User: How does a small helical binder grip a site made largely of loops, where prolines and aromatic rings lie among charged side chains? My target is a bacterial lipocalin-like domain-containing protein.

Target: MPFKLLAFLSYTFGLIAHAATPAAPAPAAAVLLGTWQVDLRPTPDAPPYFQELVITAVDGQTFTGTFYGAPLSEGRLNTAWGTVRIAFATADGSGPYHHSAVLKGDTLEGLTNSTGRDFLAYWSAKKP

Starting minibinder: NEEEKEKEVEYLLKALGDDLSLEVQMYLSWYNKAKESGDKKKYRKAMRYFLKALREQYKEYISQ

In silico complex, binder last:
């Protein structure tokens, strides 16, 4: 008696069992997804000035989103050195801004540099 | 004096309109909160930084 029916069931089950699930970001990089409340106070003794870093997607070593309501570009991340480190760019009428940050505990500690002007800002960000 | 500085702020903000840089907006926020607090020491410090940032953006604006 031919076992063709059993072979089809094994083949069908094998195909279903091997169907790929979409890959999730690595656990360390996944922490980036979502909305970060950014404190852009200009000095330590100034009151808080809250804005948002919104990270909408993480794909390999890149990410997309907005910072201070502006689309960010060149979103890059690196987790190879033990924690999450990021860099990205934005611009306004005074030219480009280059941002970097490092994740320390639950806090991103960031710098914003304007290469065309005498301006460097420190900021911190937490998820609400 | 503080009155002259406030008139300069009014003039520079009007001249720049909607084009305030990220840096100026950060110092504007601090200046507004310091002014609202009633603390003269905080106000003088915030004004110094804000006016410096405003003047720098205005120089950039008029040189274009």
């Amino acid at each position: 008696m031919p076992f063709k029916l059993l072979a089809f069931l094994s083949y069908t089950f094998g195909l279903i069992a091997h169907a790929a699930t979409p890959a999730a970001p690595a656990p360390a990089a996944a922490v980036l997804l979502g909305t970060w409340q950014v404190d852009l106070r200009p000095t330590p003794d100034a009151p808080p000035y809250f804005q948002e870093l919104v990270i909408t997607a993480v794909d390999g070593q890149t990410f997309t989103g907005t910072f201070y309501g502006a689309p960010l570009s060149e979103g890059r991340l690196n987790t190879a050195w033990g924690t999450v480190r990021i860099a990205f760019a934005t611009a306004d009428g005074s030219g480009p801004y280059h941002h970097s940050a490092v994740l320390k505990g639950d806090t991103l500690e960031g710098l914003t540099n304007s290469t065309g002007r005498d301006f460097l800002a420190y900021w911190s960000a937490k998820k609400p | 004096n503080e009155e002259e500085k406030e008139k300069e702020v009014e003039y520079l903000l009007k001249a720049l309109g909607d084009d305030l840089s990220l840096e100026v907006q950060m110092y504007l926020s601090w200046y507004n909160k310091a002014k609202e607090s009633g603390d003269k020491k905080k106000y003088r410090k915030a004004m110094r930084y804000f006016l410096k940032a405003l003047r720098e953006q205005y120089k950039e604006y008029i040189s274009q």

Expert: It has to cover nonpolar surface while giving nearby polar groups partners in place of water. This design relies mainly on its second helix. All structures and outcomes here are computed, not measured.

User: How does a mutant with Glu23 to Asp and Tyr27 to Arg compare with the parent, the best design so far?

Expert: Binder Glu23 forms a salt bridge with target Arg117 and touches Phe119, while Tyr27 rests against target Pro42. Predicted affinity falls far short of the parent's. No reliable pose emerges, so neither mutation can be singled out.

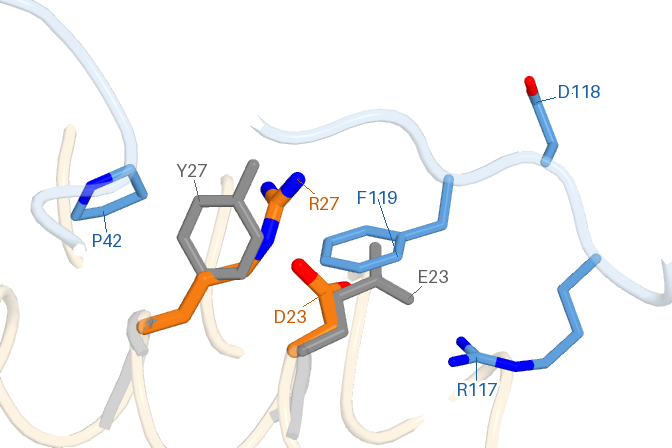
Glu23 to Asp and Tyr27 to Arg, overlaid on the parent's pose, with old side chains gray, new ones orange, and target Pro42, Arg117 and Phe119 blue. In every panel, a dashed line is a polar contact in that particular model; some don't hold up in repeat predictions, and the text doesn't count them.

User: Would Glu23 to Trp and binder Tyr49 to Leu raise or lower binding?

Expert: Glu23 pairs with target Arg117; binder Tyr49, in helix 3, has no lasting target contact. They would lower predicted binding. The placement is uncertain, but tryptophan cannot form that salt bridge.

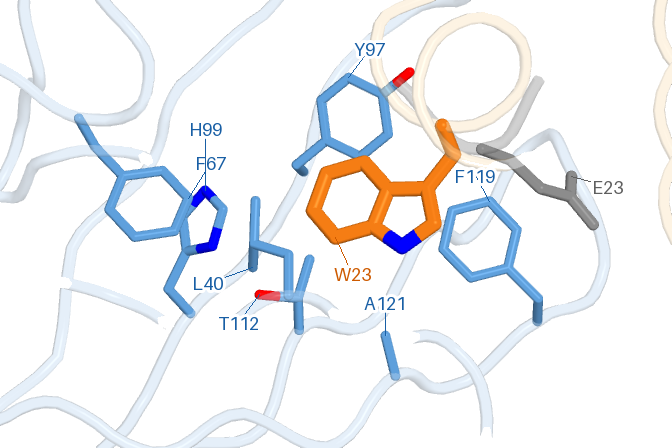
Glu23 to Trp, with target Leu40, Tyr97 and Phe119.

User: Would Leu22 to Gly with Met26 to Gln mature affinity?

Expert: Leu22 lies against target Tyr68 and Tyr97, and Met26 nestles among target Leu40, Pro42, Tyr49 and Phe119. No, predicted affinity erodes sharply. There is no dependable pose, though losing so much nonpolar surface is a plausible cause.

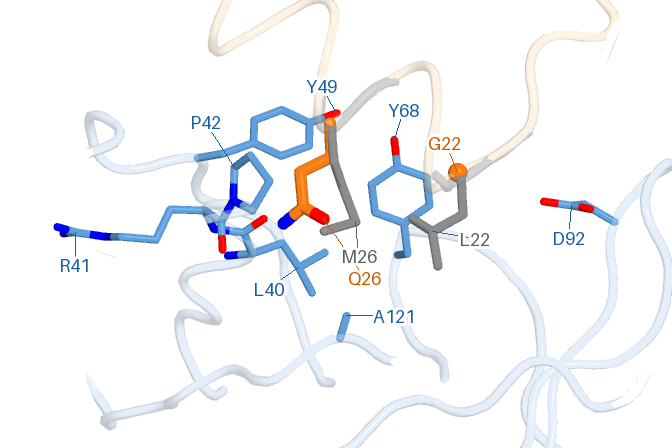
Leu22 to Gly and Met26 to Gln, overlaid near target Leu40, Tyr49 and Tyr68.

User: Rate Leu22 to Trp with Trp30 to Ala.

Expert: Leu22 meets the target's tyrosines, and Trp30 covers target Pro42, Thr43 and Ala46. Very harmful, by prediction. The binding mode is unresolved; one mutation may crowd its site while the other uncovers the loop.

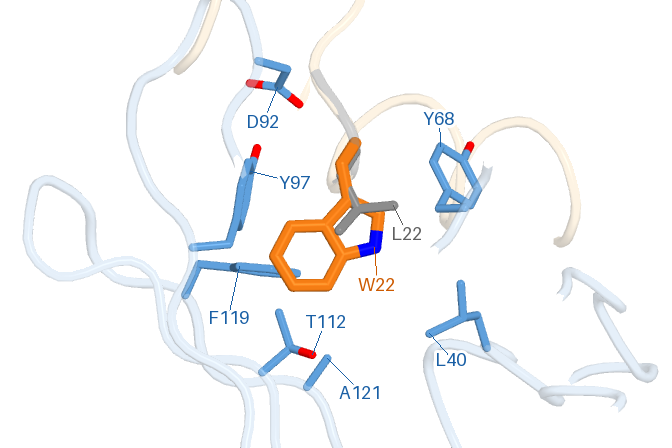
Leu22 to Trp, overlaid near target Tyr68, Asp92 and Tyr97.

User: Gln25 to Val plus Met26 to Tyr: good idea or bad?

Expert: Gln25 hydrogen-bonds to target Tyr68, and Met26 occupies the nonpolar patch. Bad idea; modelled binding drops steeply. No clear pose forms, and a rigid ring may fit poorly where methionine can bend.

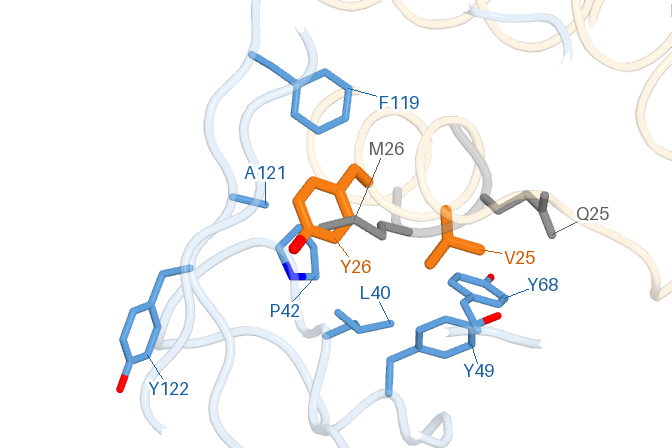
Gln25 to Val and Met26 to Tyr, with target Leu40, Tyr49 and Tyr68.

User: How does Glu23 to Phe with Lys33 to Thr compare with the parent?

Expert: Glu23 pairs with target Arg117; Lys33 touches target Pro47 and hydrogen-bonds to the Pro48 backbone. The mutant falls short in predicted affinity. Its pose is uncertain, but both polar links may be lost.

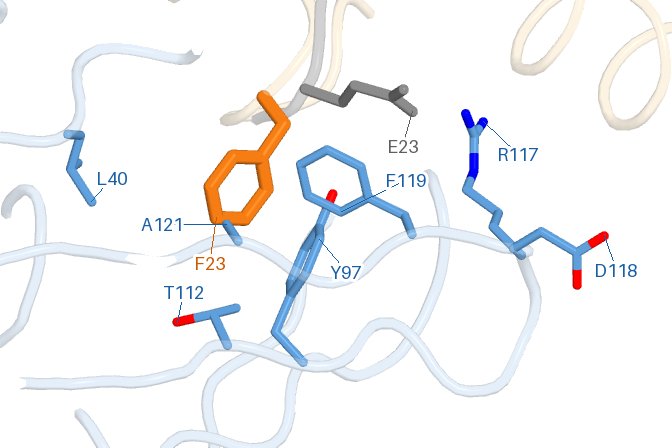
Glu23 to Phe, with target Tyr97, Arg117 and Phe119.

User: Would Ser21 to His and Met26 to Leu raise or lower binding?

Expert: Ser21, in the loop before helix 2, only grazes target Asp92, Ser94, Tyr97 and Arg117; Met26 sits in the nonpolar patch. They would greatly lower computed binding. Without a trustworthy pose, poor fit of branched leucine or bulky histidine is only a guess.

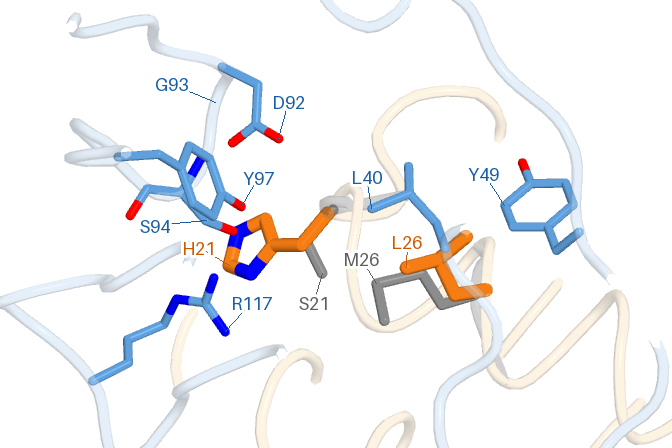
Ser21 to His and Met26 to Leu, overlaid near target Leu40, Tyr49 and Ser94.

User: Is Gln25 to Met with Trp30 to Ile affinity-maturing?

Expert: Gln25 bonds to target Tyr68, and Trp30 covers the target's Pro42 loop. No, expected affinity erodes. The geometry is unsettled, but isoleucine may cover that loop less well than a flat ring.

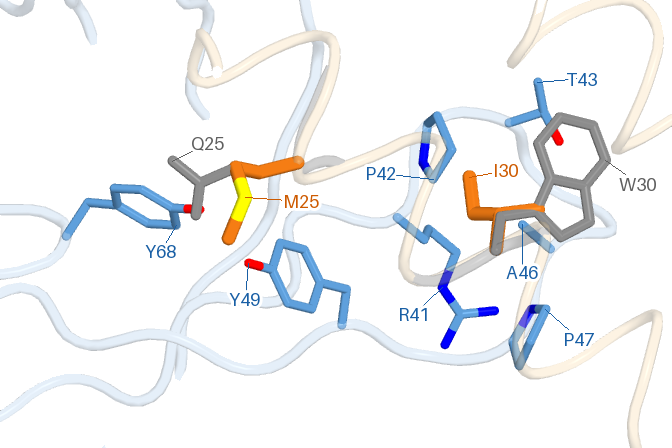
Gln25 to Met and Trp30 to Ile, overlaid near target Pro42, Ala46 and Tyr68.

User: Rate Glu23 to Trp with Tyr27 to Met.

Expert: Glu23 meets target Arg117 and Phe119, and Tyr27 meets target Pro42. Strongly harmful, the prediction says. No firm pose explains it, though the lost charge may contribute.

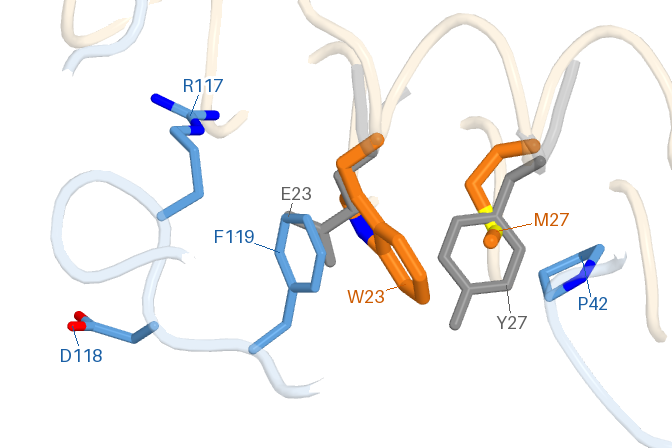
Glu23 to Trp and Tyr27 to Met, with target Pro42, Arg117 and Phe119.

User: Glu23 to Tyr plus Trp30 to Ile: good or bad?

Expert: The old residues hold target Arg117 and the Pro42 loop, respectively. Bad; predicted binding plunges. The placement is unreliable, perhaps because both holds weaken together.

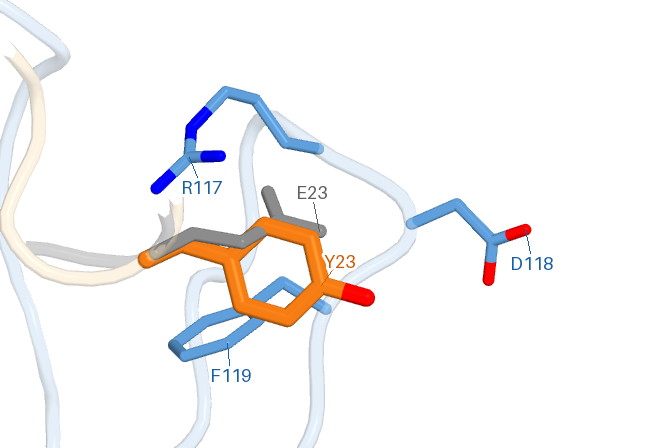
Glu23 to Tyr, overlaid near target Arg117, Asp118 and Phe119.

User: How does Ser21 to Asn compare with the parent?

Expert: Ser21 only skims target Ser94 and its surroundings. The mutant far outperforms the parent in predicted affinity and replaces it. Asn21 touches and hydrogen-bonds to Ser94, and the binder's Leu22 backbone gains a hydrogen bond to target Tyr97. The longer amide probably reaches a partner that serine cannot.

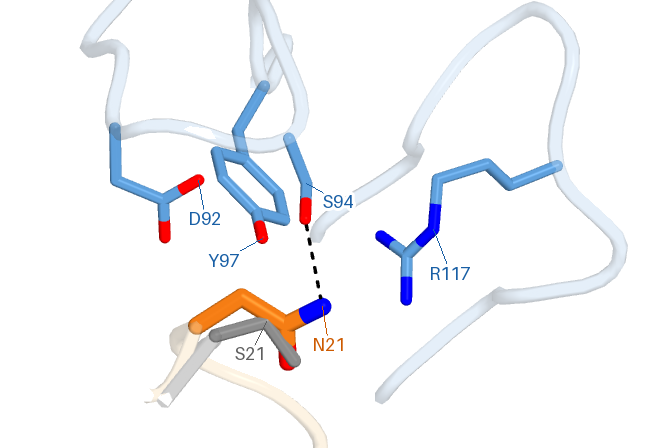
Ser21 to Asn, with target Asp92, Ser94, Tyr97 and Arg117.

User: Would Lys33 to Val and Glu60 to Lys raise or lower binding?

Expert: Lys33 bonds to the target's Pro48 backbone; Glu60, in helix 3, bonds to target Ser94 and pairs with Arg117. They would lower predicted binding sharply. Val33 still touches target Pro47 but loses the hydrogen bond, and Lys60 scarcely reaches the target. Binder Glu56 picks up Arg117, apparently too little compensation.

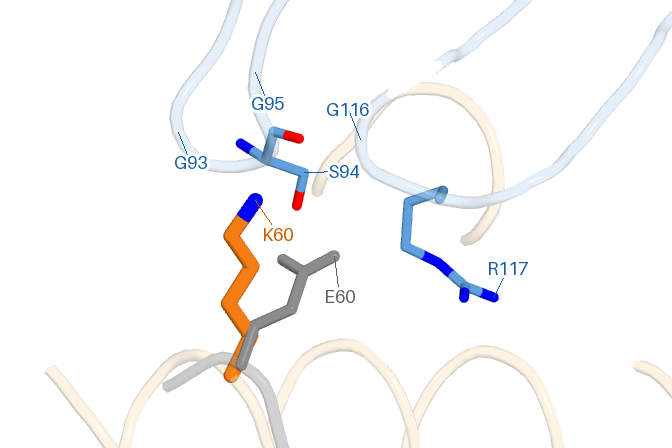
Glu60 to Lys, with target Ser94, Gly116 and Arg117.

User: Would Met26 to Gln with Ser29 to Asn mature affinity?

Expert: Met26 fills the nonpolar patch, and Ser29 touches target Tyr49. No, modelled affinity erodes. Asn29 keeps its contact, while Gln26 bonds to the target's Leu40 backbone but loses Phe119. A hydrogen bond seemingly cannot repay the lost packing.

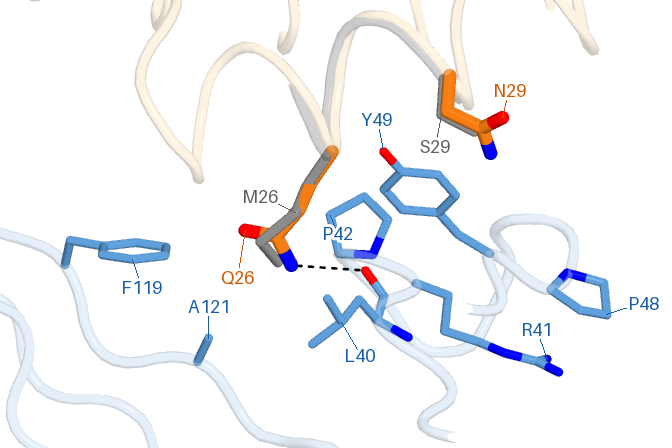
Met26 to Gln and Ser29 to Asn, with target Leu40, Tyr49 and Phe119.

User: Rate Glu23 to Phe with Lys45 to Asn.

Expert: Glu23 pairs with target Arg117, and Lys45, in helix 3, with target Asp45. Very harmful to expected binding. No convincing pose remains, plausibly because neither salt bridge can form.

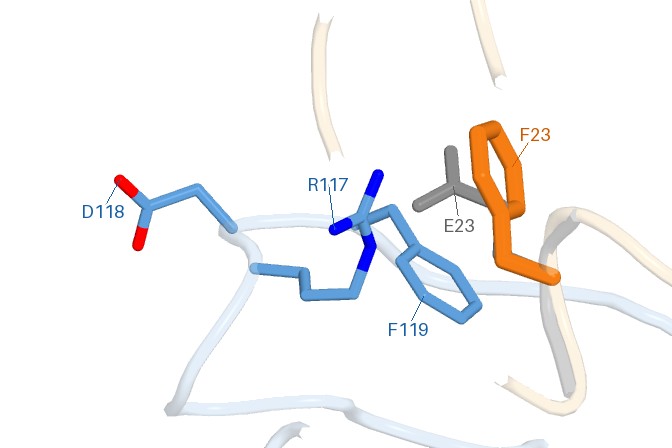
Glu23 to Phe, with target Arg117, Asp118 and Phe119.

User: Leu13 to Arg: good idea or bad?

Expert: Leu13, in helix 1, makes no persistent target contact. Neither, really; predicted binding holds about steady, and the parent stays. Arg13 is also off the interface, which probably explains it.

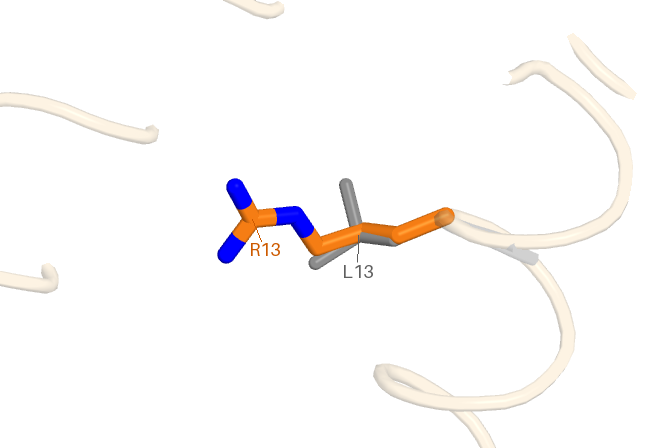
Leu13 to Arg, with no target residue close enough to draw.

User: How does Glu23 to Asp with Gln57 to His compare?

Expert: Glu23 meets target Arg117 and Phe119; Gln57, in helix 3, brushes target Ser94. Predicted affinity falls far short of the parent's. Yet Asp23 keeps both contacts and His57 hydrogen-bonds to Ser94, so the contacts do not explain the loss.

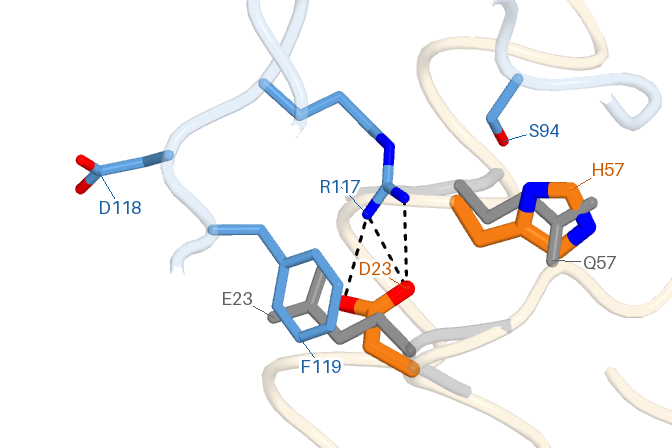
Glu23 to Asp and Gln57 to His, with target Ser94, Arg117 and Phe119.

User: Would Gln25 to Asn and Glu56 to Lys raise or lower binding?

Expert: Gln25 bonds to target Tyr68; Glu56, in helix 3, has no stable target partner. They would raise predicted binding, and this mutant becomes the parent. Lys56 hydrogen-bonds to the target's Asp118 backbone despite the positive Arg117 nearby. Asn25 largely releases Tyr68, binder Leu22 loses its bond to target Tyr97, and binder Glu60 sits less snugly against target Ser94. The new bond may outweigh these costs, but neither mutation is tested alone.

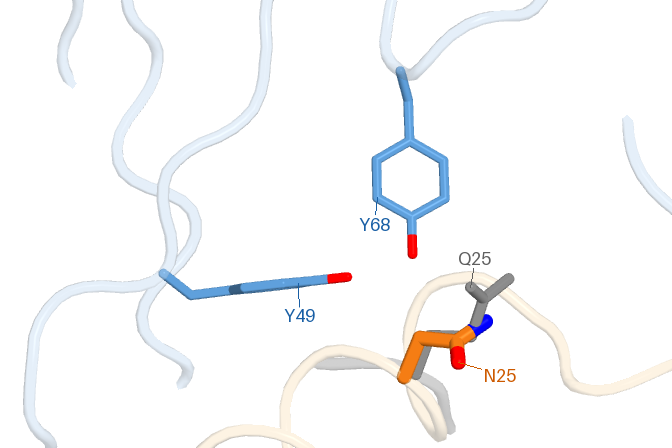
Gln25 to Asn, with target Tyr49 and Tyr68.

User: Is Trp30 to Phe with Glu60 to Gln affinity-maturing?

Expert: Trp30 covers the target's Pro42 loop, and Glu60 engages target Ser94 and Arg117. No, computed affinity stays about flat, so the parent remains. Phe30 keeps the loop contacts except Thr43, suggesting a smaller ring can serve. Gln60 gives up the salt bridge but bonds to the Ser94 backbone. Binder Leu22 regains its bond to target Tyr97 and Lys56 no longer lies near Arg117, so gains and losses may cancel.

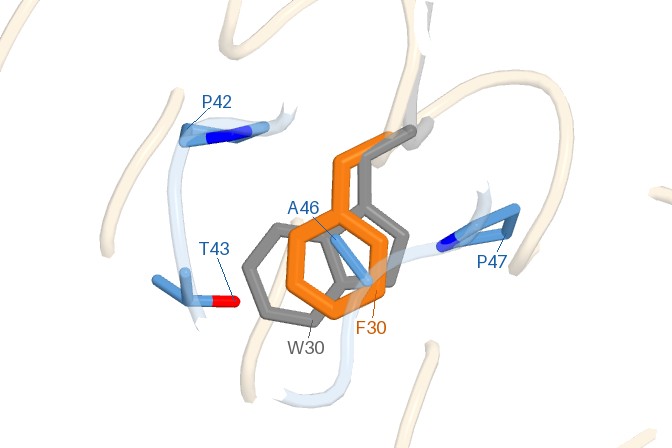
Trp30 to Phe, with target Pro42, Thr43, Ala46 and Pro47.

User: Rate Val9 to Ile with Lys42 to Ser.

Expert: Neither Val9, in helix 1, nor Lys42, in helix 3, steadily touches the target. Beneficial, by prediction, and both mutations are kept. The new residues also stay off the interface, so their contacts offer no explanation.

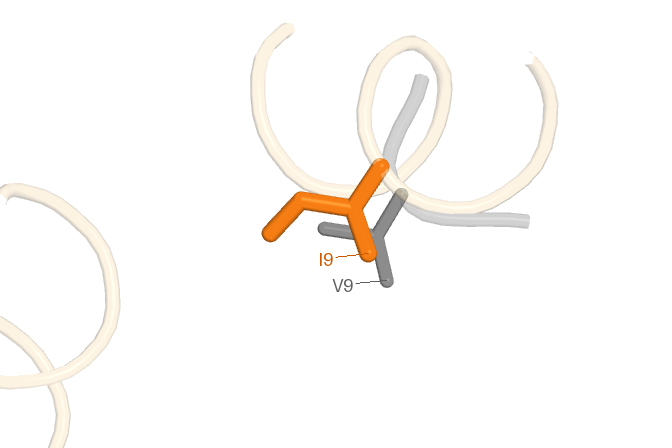
Val9 to Ile, with no target residue close enough to draw.

User: Which design is best overall?

Expert: The one carrying Val9 to Ile, Ser21 to Asn, Gln25 to Asn, Lys42 to Ser and Glu56 to Lys. It is predicted to bind far better than the start, with a confidently modelled interface.

Final design: NEEEKEKEIEYLLKALGDDLNLEVNMYLSWYNKAKESGDKKSYRKAMRYFLKALRKQYKEYISQ

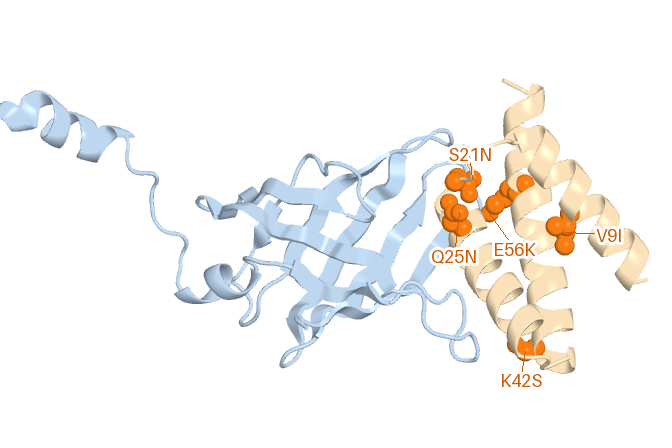
The final complex, with the target pale blue, the binder pale orange and the changed side chains as orange spheres.

User: What does this target want from a binder?

Expert: The predictions favor a nonpolar center: leucine at binder position 22 against target Tyr68 and Tyr97, flexible methionine at 26 among target Leu40, Pro42, Tyr49 and Phe119, and an aromatic ring at 30 over the proline-rich loop.

Around it they favor polar partners, most clearly Asn21 for target Ser94. Binder Glu23 and Glu60 pair with target Arg117, although glutamine appears tolerable at 60. Binder Lys45 pairs with target Asp45, while Lys33 and Lys56 reach the target's backbone.

They argue against replacing Leu22, Glu23 or Met26, even conservatively at the latter two, against removing the ring at 30, and against shortening Lys33 or reversing the charge at 60. These cautions come from paired mutations, so each position's share remains an inference.